# Side-chain swaps in a nanobody against a YdhG-like protein

Target, a YdhG-like domain-containing protein from a Flavobacteriales bacterium: MDNRAIIFQDLKSILSKYADQLAESGNNETTYHLHGTIPARVGKTDYAGIYFASAVIRTKFVALHFFPIYTHVAEFDAIDAIDANLRKCLKGKSCFHIKKDNKDLYKEIKNLLDLGLKVYRQEGWI

Starting nanobody: QVQLQESGGGLVQAGGSLRLSCAAAGRIDDDYAFGWFRQAPGKEREFVGTMFIAVDLTYYADSVKGRFIISRDNAKNTVYLQMNSLKPEDTAVYYCAAGPFYSLLTGEARYWGQGTQVTVSS

The target site is rich in aromatic residues: Phe67 and Tyr70 in helices, Tyr47 on a strand and Tyr51 in a loop. Strands also contribute His33, His35 and Arg58.

All structures and binding outcomes here are computed, not measured. Numbering is sequential along each chain rather than by an antibody scheme. Each mutant is built from and compared with the working design, the best nanobody so far.

## 1. Asp30Leu and Phe52Asn

Asp30 in CDR1 has no steady target contact, and Phe52 in CDR2 only grazes target His65. What do leucine and asparagine do here?

Prediction: The pair is expected to hurt. No reliable pose emerges, and the sparse original contacts do not explain the loss.

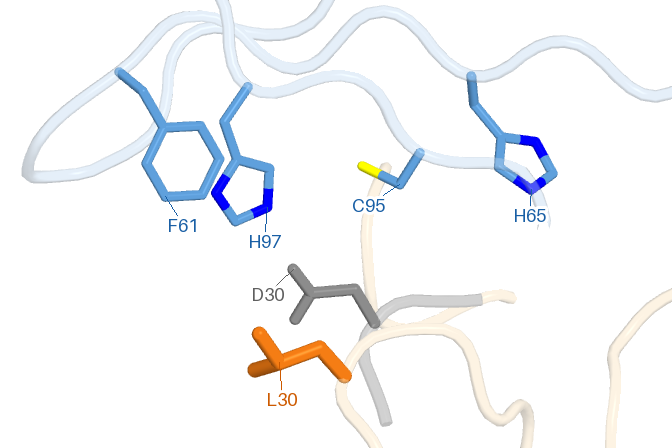
Asp30Leu near target His65 and His97, with the old side chain gray, the new one orange and target residues blue. Dashes in these pictures mark polar contacts in a single prediction; the description keeps to bonds found in a majority of the models.

## 2. Tyr102Arg

Tyr102 in CDR3 lies against target Val42, Phe67, Tyr70 and Thr71. Can arginine take its place?

Prediction: Predicted affinity is lower, and the new contacts are uncertain. This largely nonpolar patch probably suits a ring better than a flexible, charged chain.

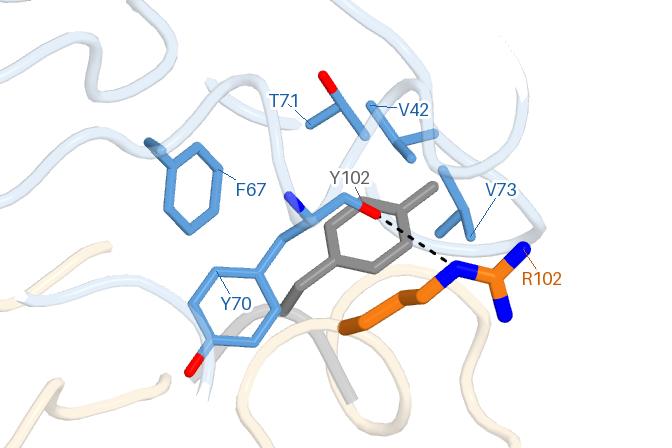
Tyr102Arg with target Val42, Phe67, Tyr70 and Thr71.

## 3. Val55Arg

Val55 in CDR2 nestles against target His33, Val56 and His65. How does a long, positive side chain fare?

Prediction: The mutant scores below the working design and cannot be placed reliably. Arginine may be too large or too polar for valine's niche.

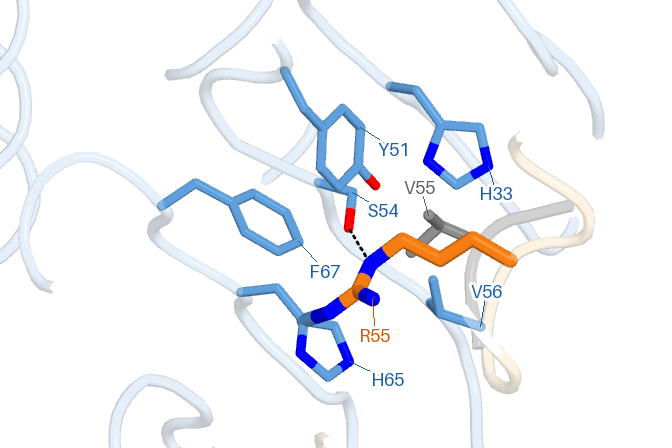
Val55Arg with target His33, Val56 and His65.

## 4. Asp31Asn and Tyr102Phe

Asp31 in CDR1 hydrogen-bonds to target Tyr70, part of the patch that binder Tyr102 covers. What follows when Asp31 loses its charge and Tyr102 its hydroxyl?

Prediction: The predicted effect is negative, with no dependable pose. Either group could matter, but the pair cannot show which.

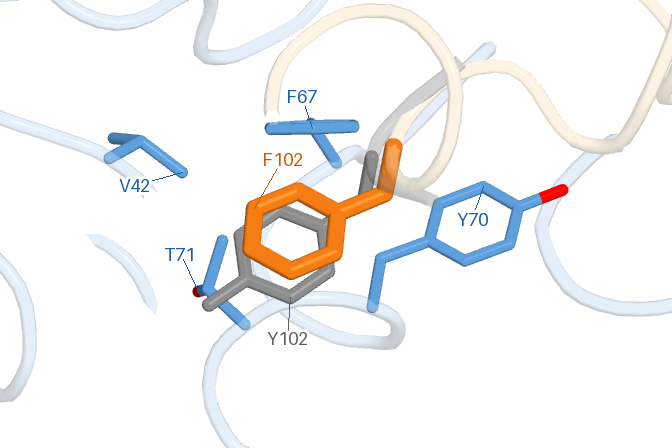
Tyr102Phe with target Phe67, Tyr70 and Thr71.

## 5. Asp30Ile and Ala54Thr

Binder Asp30 lacks a steady partner, while Ala54 in CDR2 hydrogen-bonds through its backbone to target Arg58. What do two branched side chains change?

Prediction: Predicted affinity is about the same, so the starting nanobody remains the working design. Ile30 brushes target Gly92 and His97, and a few contacts appear elsewhere. Thr54 keeps the backbone bond, plausibly because that bond does not use the side chain.

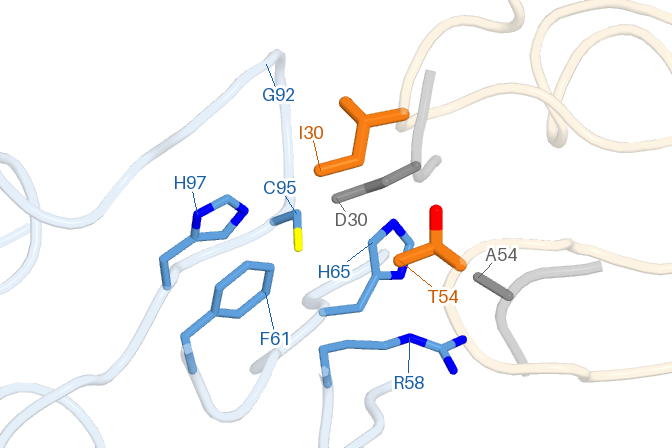
Ala54Thr and Asp30Ile with target Arg58, Gly92 and His97.

## 6. Ala54Asp and Leu57Pro

In CDR2, Ala54 bonds to target Arg58, and Leu57 rests on target His35 and Tyr51. How do aspartate and proline compare?

Prediction: These swaps are expected to hurt. No trustworthy pose shows whether Asp54 reaches the arginine. Proline might distort the backbone and sacrifice leucine's packing, though either swap could be responsible.

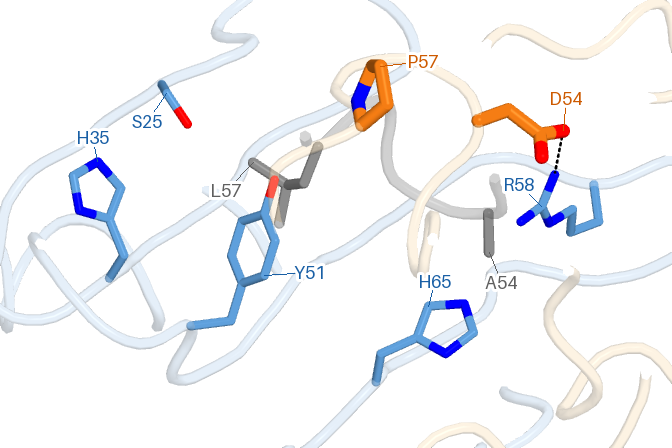
Leu57Pro and Ala54Asp with target His35, Tyr51 and Arg58.

## 7. Phe101Leu and Thr106Ser

In CDR3, Phe101 presses against target Tyr51 and Phe67, while Thr106 skims target Val42 and Gly43. What happens when both shrink?

Prediction: Predicted affinity is higher, and both swaps enter the working design. Leu101 keeps both aromatic partners, and Ser106 settles against Val42. Elsewhere, binder Asp31 gains a hydrogen bond to the target backbone at Ser94, while binder Tyr59 loses one at Tyr51. Smaller side chains may let the loop seat better, but neither swap can be credited alone.

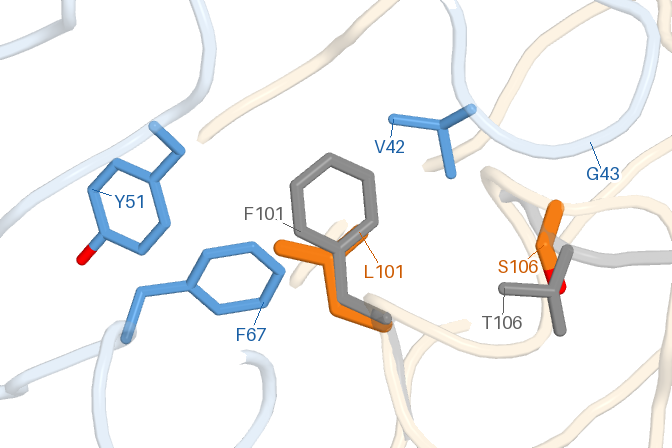
Thr106Ser and Phe101Leu with target Val42, Tyr51 and Phe67.

## 8. Asp31Lys

Binder Asp31 now touches target Gly92 and hydrogen-bonds to the backbone of Lys93 and Ser94. What does reversing its charge do?

Prediction: The predicted effect is strongly negative, and no reliable pose remains. Lysine cannot accept hydrogen bonds as a carboxylate does, and target Lys93 may repel it.

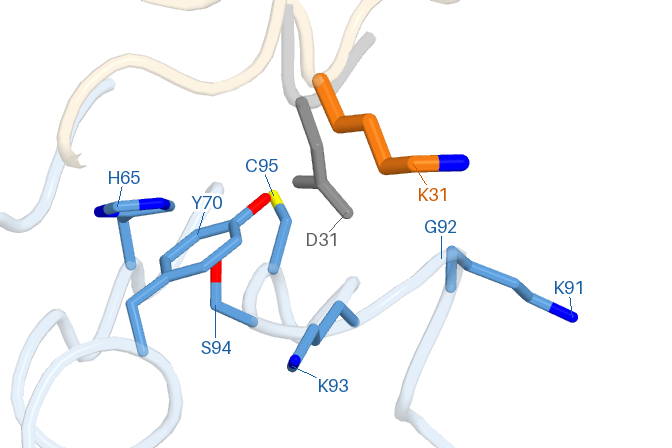
Asp31Lys laid onto the earlier design's pose, with target Gly92, Lys93 and Ser94.

## 9. Asp31Asn and Ser106Asn

Binder Asp31 bonds to that same target loop, and Ser106 sits against target Val42. Can asparagine serve at both positions?

Prediction: This mutant scores far below the working design, with unresolved contacts. Every mutant replacing Asp31 has lost ground, suggesting that its charge matters, although Asn106 could also crowd Val42.

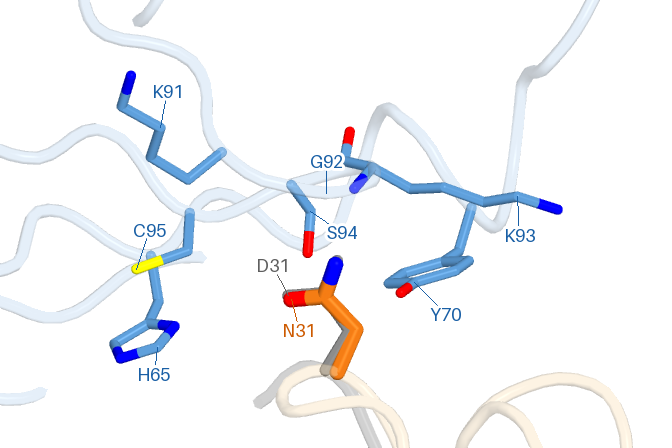
Asp31Asn with target Tyr70, Lys93 and Ser94.

## 10. Val55Ile

Binder Val55 now contacts target His33, Ser54 and Val56. What does one more carbon do?

Prediction: The swap is expected to help and is carried forward. Ile55 meets target His33 and Tyr51. Binder Asp31 regains its bond to target Tyr70, though binder Asp56 loses a salt bridge to target Arg58. Unlike arginine, a slightly larger nonpolar group probably fits neatly against these rings.

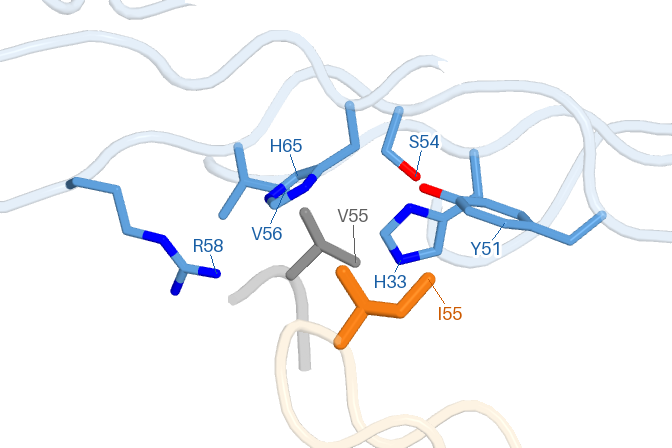
Val55Ile with target His33, Tyr51, Ser54 and Val56.

## 11. Leu101Ile and Ser106Tyr

In CDR3, Leu101 leans on target Phe67, and Ser106 now only brushes target Val42 and Gly43. What comes of moving a branch and adding a ring?

Prediction: Predicted affinity is much lower, with no convincing pose. Tyrosine may overfill the space, or isoleucine's branch near the backbone may disturb the loop.

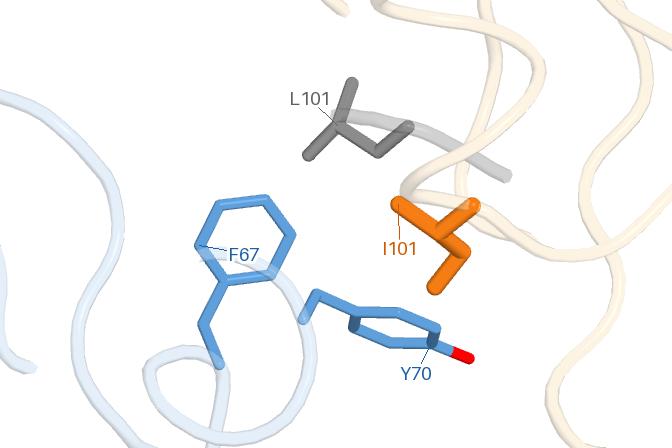
Leu101Ile with target Phe67 and Tyr70.

## 12. Tyr59Trp

Tyr59 in CDR2 lies against target Tyr47 and hydrogen-bonds to the backbone of Gly49 and Tyr51. How does a larger aromatic fare?

Prediction: Tryptophan is expected to hurt greatly. Its placement is uncertain, but with more bulk and no hydroxyl it probably cannot reproduce those bonds.

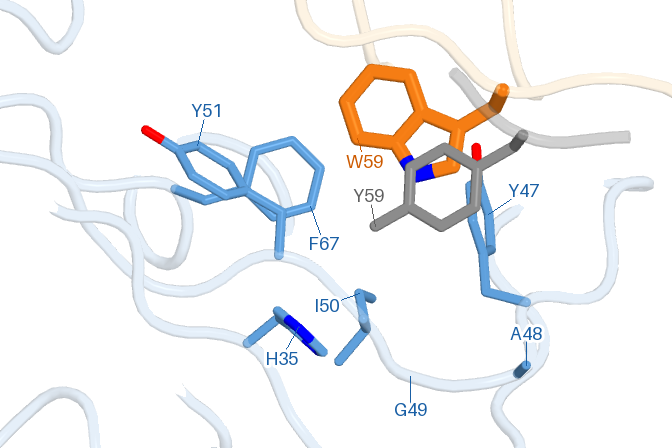
Tyr59Trp with target Tyr47, Gly49 and Tyr51.

## 13. Leu105Thr

Leu105 in CDR3 rests on target Tyr47 and makes a backbone hydrogen bond to it. Can threonine do the same job?

Prediction: The mutant scores far below the working design and has no settled pose. A shorter, more polar side chain likely covers the ring poorly.

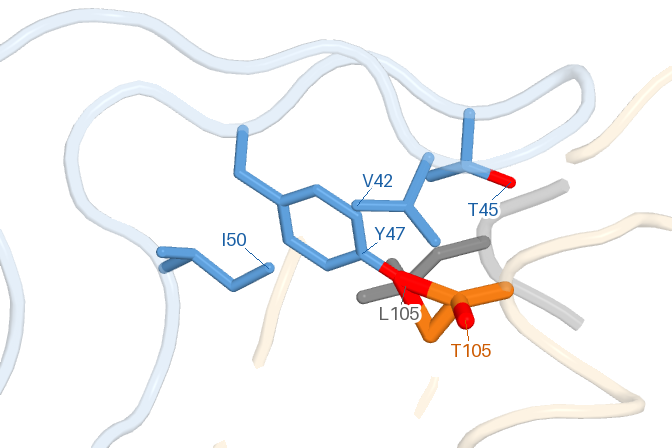
Leu105Thr with target Val42, Tyr47 and Ile50.

## 14. Tyr59Ser and Leu105Met

Binder Tyr59 and Leu105 both contact target Tyr47. What happens with a small hydroxyl side chain at the first and a flexible nonpolar one at the second?

Prediction: The predicted effect is sharply negative, and the new contacts are unknown. Serine may fall short of tyrosine's partners, but methionine's share cannot be separated.

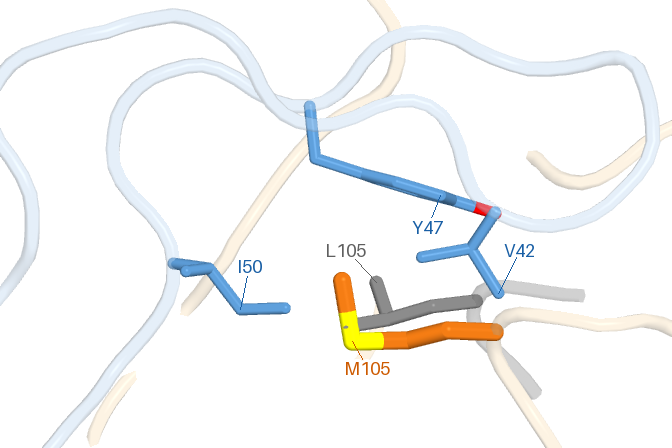
Leu105Met with target Val42, Tyr47 and Ile50.

## 15. Leu104Ile

Leu104 in CDR3 makes no lasting target contact. Does switching to its isomer matter?

Prediction: The mutant scores above the working design, and the swap is kept. Ile104 only grazes target Tyr47, while binder Asp31 loses bonds to target Lys93 and Ser94. The contacts do not explain the gain.

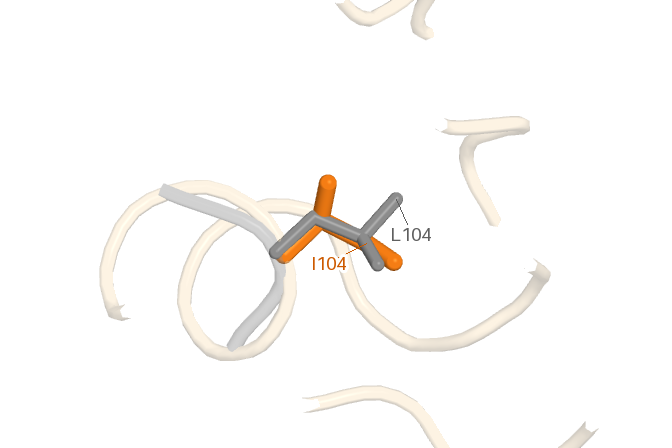
Leu104Ile, with no target residue close enough to draw.

## What the predictions favor

The best design overall: QVQLQESGGGLVQAGGSLRLSCAAAGRIDDDYAFGWFRQAPGKEREFVGTMFIAIDLTYYADSVKGRFIISRDNAKNTVYLQMNSLKPEDTAVYYCAAGPLYSILSGEARYWGQGTQVTVSS

It carries Val55Ile, Phe101Leu, Leu104Ile and Thr106Ser. Its predicted affinity is far higher than the starting nanobody's, and its interface is modelled with moderate confidence.

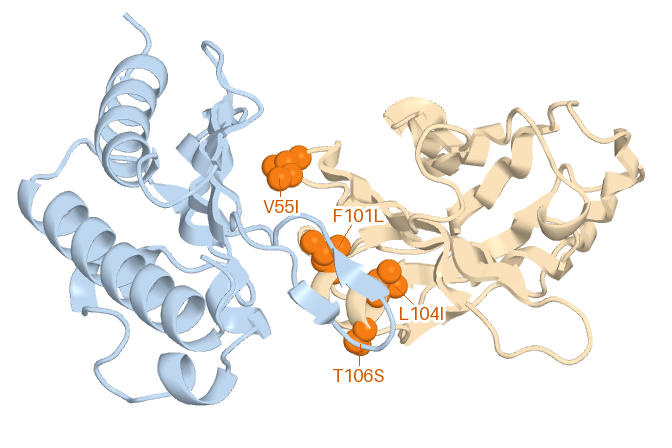
The final complex, with the target pale blue, the binder pale orange and side chains that differ from the start as orange spheres.

The predictions favor close-fitting nonpolar and aromatic side chains against the target's rings. Binder Ile55 and Leu57 meet target Tyr51, Leu101 meets target Phe67, Leu105 meets target Tyr47, and Tyr102 spans the patch around target Tyr70. They also favor two polar anchors on the binder: a carboxylate at Asp31, and Tyr59 reaching the target backbone. At the edge, Ile104 is favored for unclear reasons, while small Ser106 is supported only in combination with Leu101.

The swaps to avoid are those that add positive charge at binder positions 31, 55 or 102, tryptophan at 59, or a short polar residue at 105. Proline at 57 and bulk at 106 are also suspect, though that evidence comes only from paired swaps.